# Side-chain choices in a minibinder for a ketosteroid isomerase-related protein

The target was a ketosteroid isomerase-related protein from Pseudomonadota: MHHPTHAAAASPAAHAPSGTEGGPGDPGALPEAHASERLILAYYDAFNRGDWAAMLDCLAEDVAHDINQGGRQVGKQAFAAFLKHMERCYREKLVDLVVMLDATGTRAAAEFVVEGEYLATDEGLPPAQGQRYVLPAGAFLTIRDGRIGRLSMAYNLADWMRQVGG

The starting minibinder had 87 residues: SNSEEDKPVVVEALVKDEEIQEKLLRKIMKFAKKVVKEWEEEGKPPFSDKRPVVLLELEPDGTVKVTLPKGYAEELRKLIEKFLEEN

Predicted complex (target, then binder):
């Protein structure tokens, strides 16, 4: 169930998507879509700052966390434990973040690149030796009541495995 | 931490109706907060970096799976039974 990457905080350079409809400033987008975009950007910015408390504040109490190629865990307590584990094993920064929302602001996707370092052996994965990796990744999100209600991670685990050896 | 009542056990319930499932999850989350508070007040260490004191998981078939200290399992089972009788 353990995975080497995370859908976490964006660099400040997140831009309005090129050629975008439904992004900030689009007259067809509902105010909720603009608010959802700001929430998701704040969540990823908090990750890049290492502010786990701020990340957790962006989540619903019953947040569903779908681990890439793994199961669904429910609740902030589970997510907080997951963040503590990730902090022990990995050091990651997210770059090139693009956030995409539907017109209602209830469904979203985030696309980014994880730049990371594998610092302590994550059980079931190759031994950590400080390997650096660069991994395209994404997340699918549901927003409800101004909070992230679901975070479903997506990335190529085989690619990560090749980069860190094994 | 290593006492028999502190060991993790699994309590499961199958709930296929999504609306009822969501209501049950909220009751379990409230119960979990109580368990965590009591655990911390007793000065007990967390199980591990990887696992919270109460872990709540959902399986695709509608199974709600709760991993928690054995000493709380019967209370949780009774909570679930009462909930399902009422819903």
């Amino acid at each position: 169930m353990h995975h080497p990457t995370h859908a976490a905080a964006a660099s400040p350079a997140a831009h309005a998507p090129s050629g975008t409809e439904g992004g900030p400033g689009d007259p067809g987008a509902l105010p909720e879509a603009h608010a959802s975009e700001r929430l998701i950007l704040a969540y990823y910015d908090a990750f890049n700052r290492g502010d786990w408390a701020a990340m957790l504040d962006c989540l619903a109490e019953d947040v569903a966390h779908d681990i890439n190629q793994g199961g669904r865990q429910v609740g902030k307590q589970a997510f907080a434990a997951f963040l503590k584990h990730m902090e022990r094993c990995y050091r990651e920064k997210l770059v090139d973040l693009v956030v995409m929302l539907d017109a209602t602001g209830t469904r979203a996707a985030a696309e980014f690149v994880v730049e990371g370092e594998y610092l302590a052996t994550d059980e079931g994965l190759p031994p950590a030796q400080g390997q650096r990796y660069v991994l395209p990744a994404g997340a699918f999100l549901t927003i409800r009541d101004g909070r992230i209600g679901r975070l479903s991670m997506a990335y190529n685990l085989a690619d990560w495995m090749r980069q860190v050896g094994g | 931490s290593n006492s028999e009542e502190d060991k993790p056990v699994v309590v499961e319930a199958l709930v296929k109706d999504e609306e009822i499932q969501e209501k049950l999850l909220r009751k379990i989350m409230k119960f979990a907060k109580k368990v965590v508070k009591e655990w911390e007040e007793e000065g007990k260490p967390p199980f591990s970096d990887k696992r919270p004191v109460v872990l709540l998981e959902l399986e695709p078939d509608g199974t709600v799976k709760v991993t928690l200290p054995k000493g709380y399992a019967e209370e949780l089972r009774k909570l679930i039974e009462k909930f399902l009788e009422e819903n």

The site on the target included a strand (R72, Q73, V74), a helix (Q77 to R88) and an acidic loop (E61, D62). The binder paired its second strand with the target strand through backbone hydrogen bonds, while its first helix and a long loop supplied further contacts. All structures and binding outcomes here were computed, and none came from an assay. Each design was compared with the parent sequence, meaning the best one up to that point.

## The binder loop and its flanking helix and strand

The first design combined K33Y in the binder's helix with L55G in its strand, and predicted affinity decreased sharply. K33 had only grazed target E61, whereas L55 had rested against target Q73. The mutant could not be placed reliably on the target. Glycine removes a side chain and tends to destabilize strands, a plausible cause, although the tyrosine may have contributed.

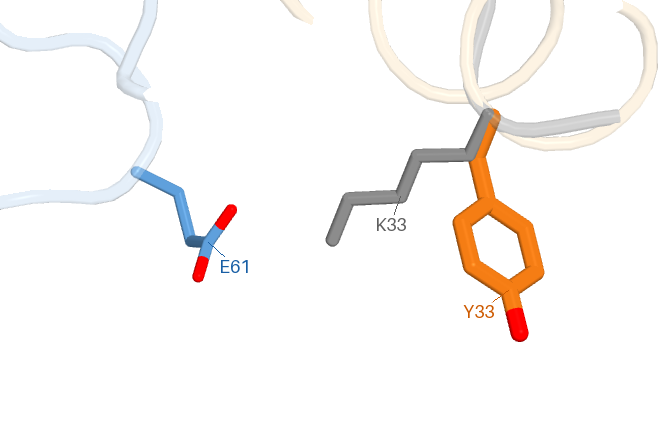
K33Y beside target E61, with the variant laid onto the earlier pose, the old side chain in gray, the new one in orange and the target residue in blue. Dashes in these pictures mark polar contacts in a single prediction; only those that persist from model to model count as bonds in the text.

K50N, in the binder's loop, left predicted binding about the same. The lysine had formed a salt bridge with target E123 but lay near the like charge of target R88. Asparagine leaned on target H85 instead. Losing an attraction and a repulsion together may have cancelled out, and the parent sequence stayed.

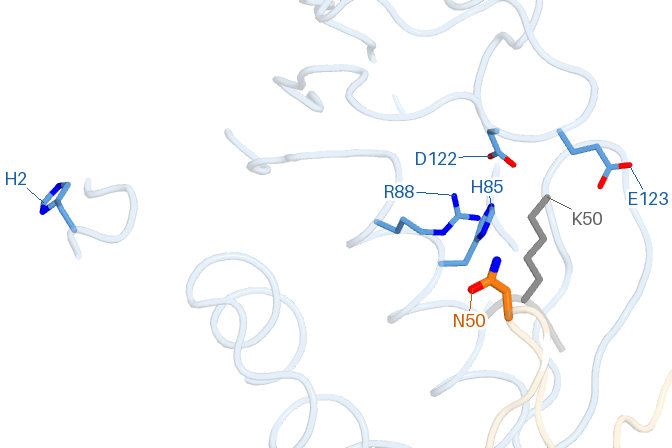
K50N among target H85, R88, D122 and E123.

Pairing K33I in the helix with P52T in the loop brought a large predicted loss. K33 had made little contact with target E61, while P52 had sat against target Q77 and A78. No dependable binding arrangement emerged for the mutant. Proline's rigid ring may help shape the loop, but the two mutations were not separated, and both were dropped.

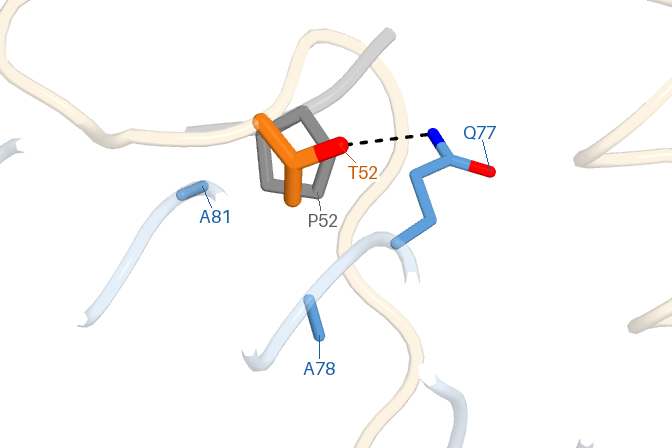
P52T next to target Q77, A78 and A81.

With A32E in the binder's helix, predicted affinity increased. Alanine had made no lasting contact, whereas glutamate reached target Q77 and lay against it. The benefit probably came from a longer, polar side chain meeting a polar neighbor across the gap. A32E entered the parent sequence.

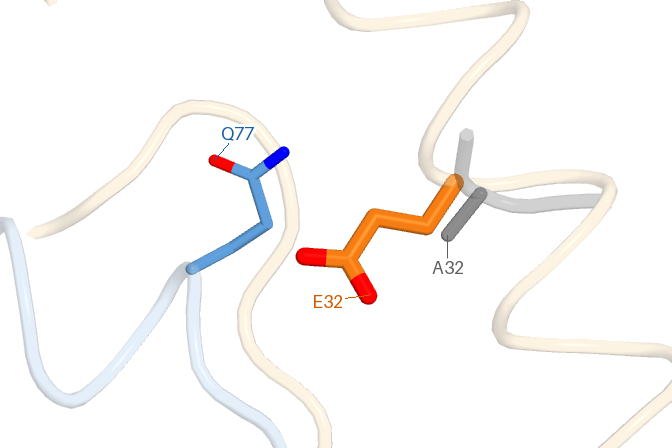
A32E and target Q77.

## The paired strands

L55Y made predicted binding much weaker. Leucine had contacted target Q73, and with tyrosine the complex could not be modelled with confidence. The ring or its hydroxyl may have been hard to accommodate, though there were no reliable new contacts to show how. Leucine was retained.

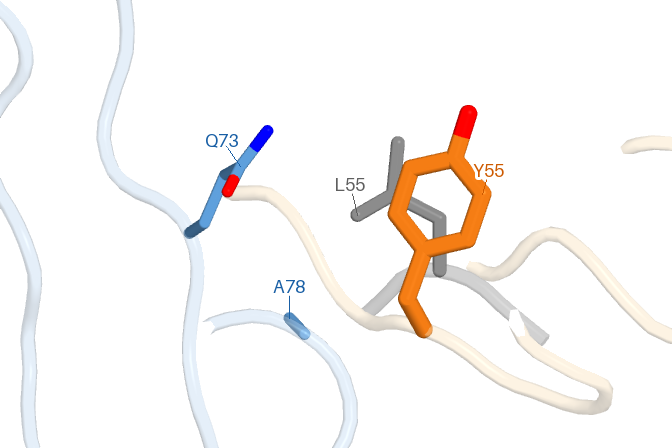
L55Y near target Q73 and A78.

Two residues along the binder's strand, E57K came out far behind in the prediction. The glutamate had also rested on target Q73, and the lysine mutant had no trustworthy placement. With target R72 nearby, reversing the charge may have introduced repulsion. The parent sequence kept E57.

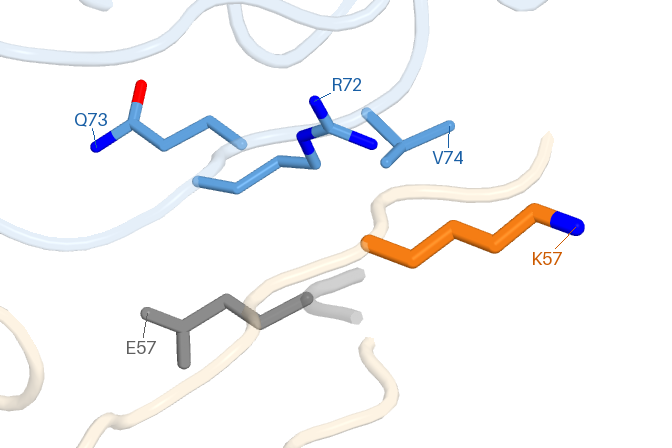
E57K alongside target R72, Q73 and V74.

The neighboring mutation, L58V, gave a predicted gain and was carried forward. Valine preserved both the backbone hydrogen bond and the packing with target R72, but gave up leucine's contact with target V74. The contacts alone therefore did not explain the gain. Valine branches at its beta carbon, a shape that favors strands, and may have steadied the pairing.

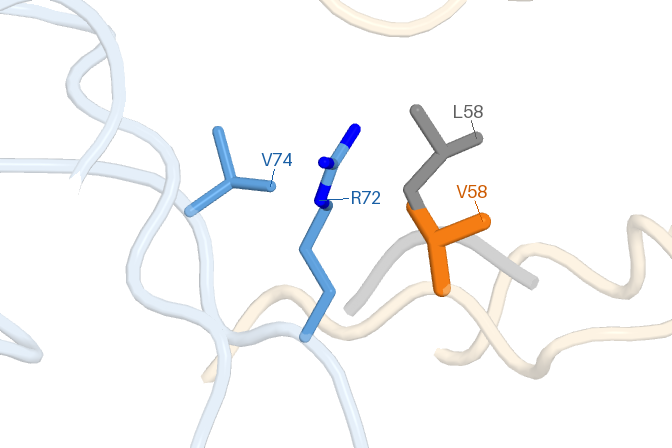
L58V with target R72 and V74.

## Loop charges and the surrounding surface

The next design joined M29V in the helix to K50D in the loop, and predicted binding was far stronger. Methionine had touched target D62, while valine touched both E61 and D62. In this parent sequence, K50 had contacted target H85 and formed a salt bridge with target D122. Aspartate bridged to target R88 instead, as binder D49 lost its own bridge to that arginine. Binder E32 also recovered its contact with target Q77.

An acid suits the positive charge of R88, which could explain why neutral asparagine had made no difference earlier. Still, neither mutation could be credited alone, and both were kept.

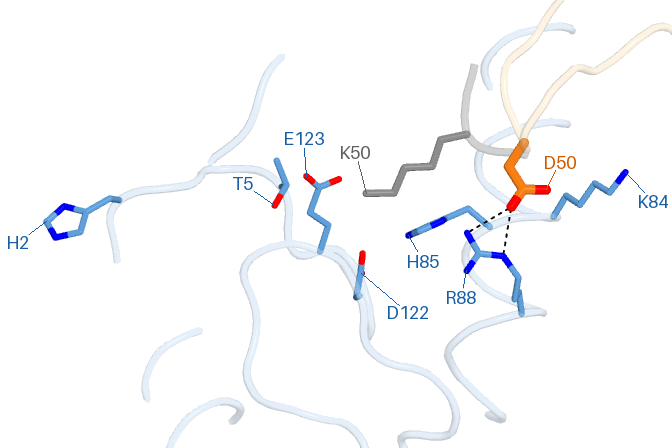
K50D amid target K84, H85, R88, D122 and E123.

S48D in the loop, together with L56I in the strand, came out ahead in the prediction. Position 48 had no persistent target contact before or after. Isoleucine maintained leucine's backbone hydrogen bond and packing with target V74, and binder L25 now also settled against that valine. A beta-branched residue may again have suited the strand, although an indirect effect of the aspartate was possible. Both joined the parent sequence.

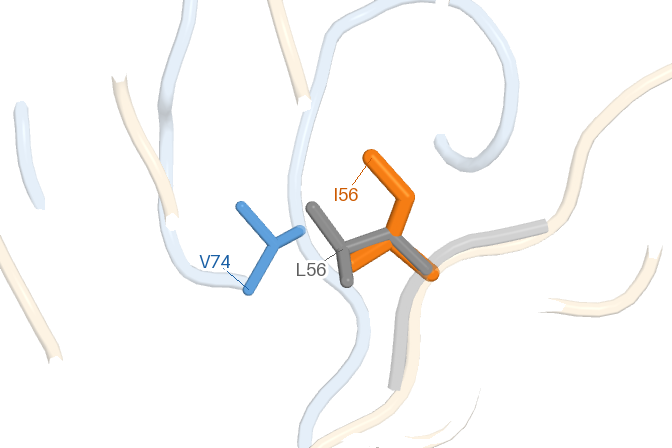
L56I opposite target V74.

Combining E40K in the helix with P45E in the loop left predicted affinity essentially unchanged. Neither the old nor the new side chains engaged the target consistently, which probably explains why the altered charges were tolerated. Neither mutation was adopted.

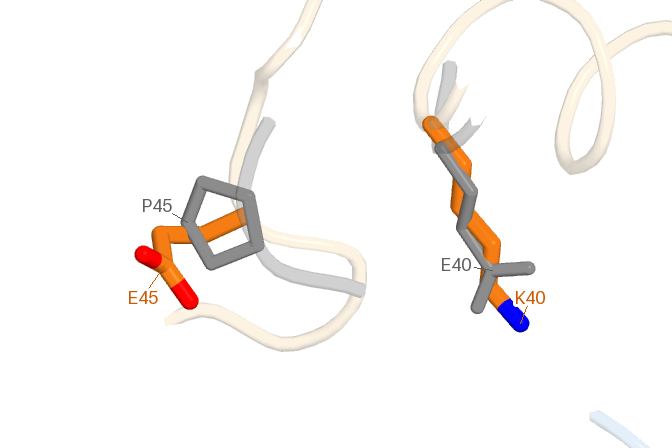
E40K and P45E, with no target residue close enough to be drawn.

## Around target V74 and the acidic loop

A design with E32R in the helix and I56V in the strand was expected to reduce affinity greatly. Arginine traded glutamate's contact with target Q77 for a hydrogen bond to the backbone of target V74, while V56 kept the contacts isoleucine had made with V74. Elsewhere, binder K33 gained packing against target E61, but binder V29, P46 and F47 lost their respective contacts with target E61, Q77 and A80. Such scattered losses suggested that the binder had shifted, though either mutation could have been responsible. Both were discarded.

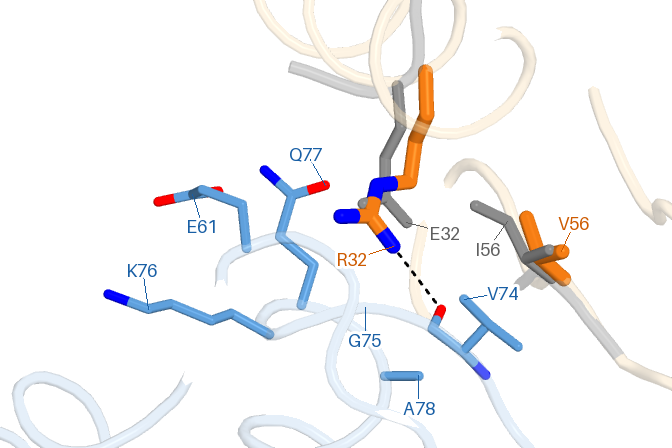
E32R and I56V near target E61, V74, Q77 and A78.

L25T, in the helix, was roughly neutral in the prediction. Leucine had pressed against target V74, whereas the shorter threonine only brushed it. That hydrophobic contact apparently contributed little by itself, and L25 remained.

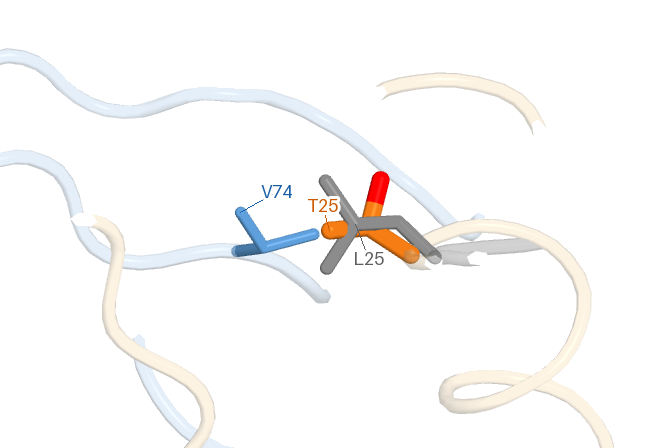
L25T beside target V74.

Predicted affinity also held steady with L55F in the strand. Phenylalanine lay against target Q73 and A78, just as leucine did in this parent sequence, so an aromatic ring could fit. Tyrosine's hydroxyl may have been the earlier problem, but that design had a different parent sequence, so the comparison was imperfect. Leucine stayed.

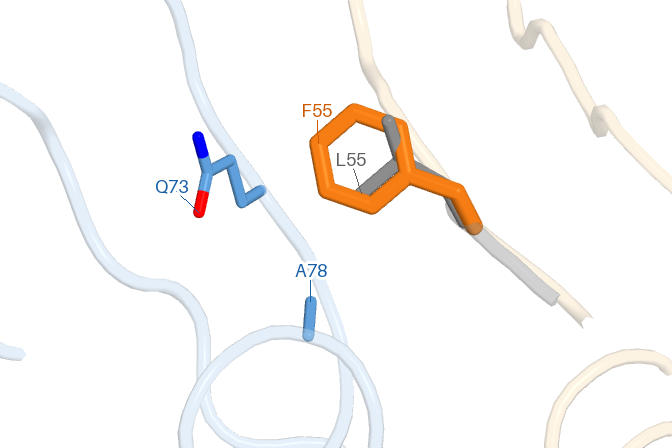
L55F with target Q73 and A78.

K33R, in the helix, produced no appreciable change in predicted binding. By now the lysine formed a salt bridge with target E61, and arginine did the same, although binder R26 lost its bridge to target D62. Either positive side chain seemed to suit the acidic loop, and K33 was retained.

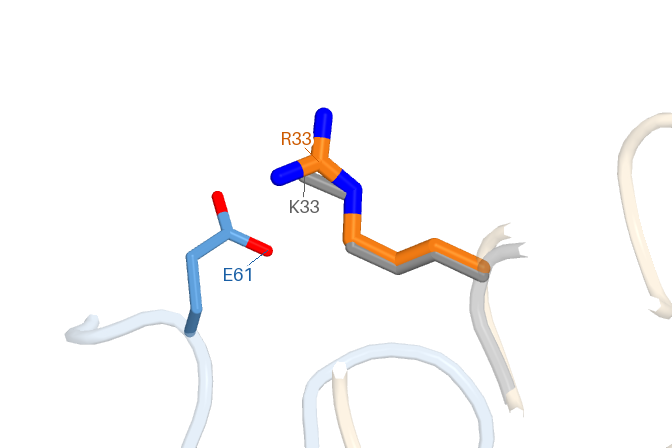
K33R and target E61.

With V29R in the helix and P52A in the loop, predicted affinity fell steeply. Arginine contacted target D62 and V74 in place of E61 and D62, forming no salt bridge despite its charge. Alanine kept proline's contact with target Q77 but not that with A81. Binder L25, R26 and E32 also lost interactions with target V74, D62 and Q77, respectively. The long arginine may have displaced its neighbors, or alanine may have loosened the loop. Neither was kept.

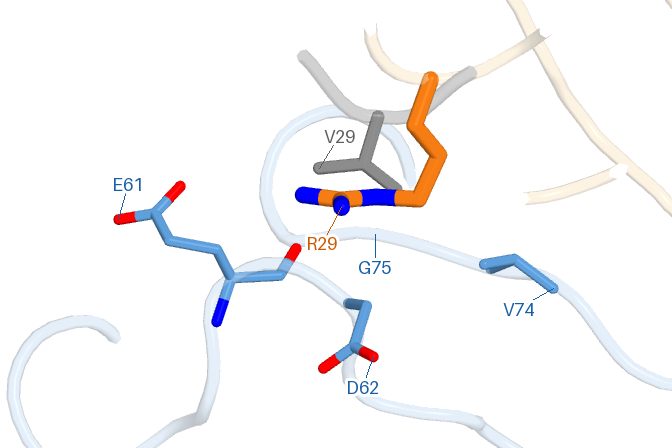
V29R among target E61, D62, V74 and G75.

## The whole interface

The best design carried M29V, A32E, S48D, K50D, L56I and L58V. Its interface was modelled with confidence, and its predicted binding was far stronger than that of the start.

Its sequence was: SNSEEDKPVVVEALVKDEEIQEKLLRKIVKFEKKVVKEWEEEGKPPFDDDRPVVLIEVEPDGTVKVTLPKGYAEELRKLIEKFLEEN

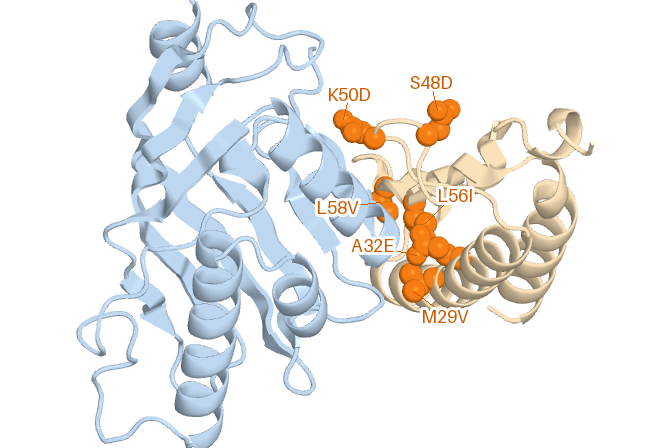
The whole final complex, with the target in pale blue, the binder in pale orange and side chains that differ from the start as orange spheres.

Along the target strand, the predictions favored backbone pairing through beta-branched binder residues, with I56 opposite V74 and V58 opposite R72. They also favored leucine or phenylalanine at binder position 55 and glutamate at 57. On the binder's helix, they preferred compact V29 and a positive residue at 33 beside the acidic loop, with E32 reaching target Q77. In the binder's loop, the preferred arrangement put an acid at 50 against target R88, with F47 and P52 lying on the target helix. Support for V29, D50, P52 and I56 came only from paired mutations, and F47 was never varied.

The predictions argued most directly against tyrosine at binder position 55 and lysine at 57. With less certainty, because each came with another mutation, they also disfavored glycine at 55, arginine at 29 or 32, and replacing P52.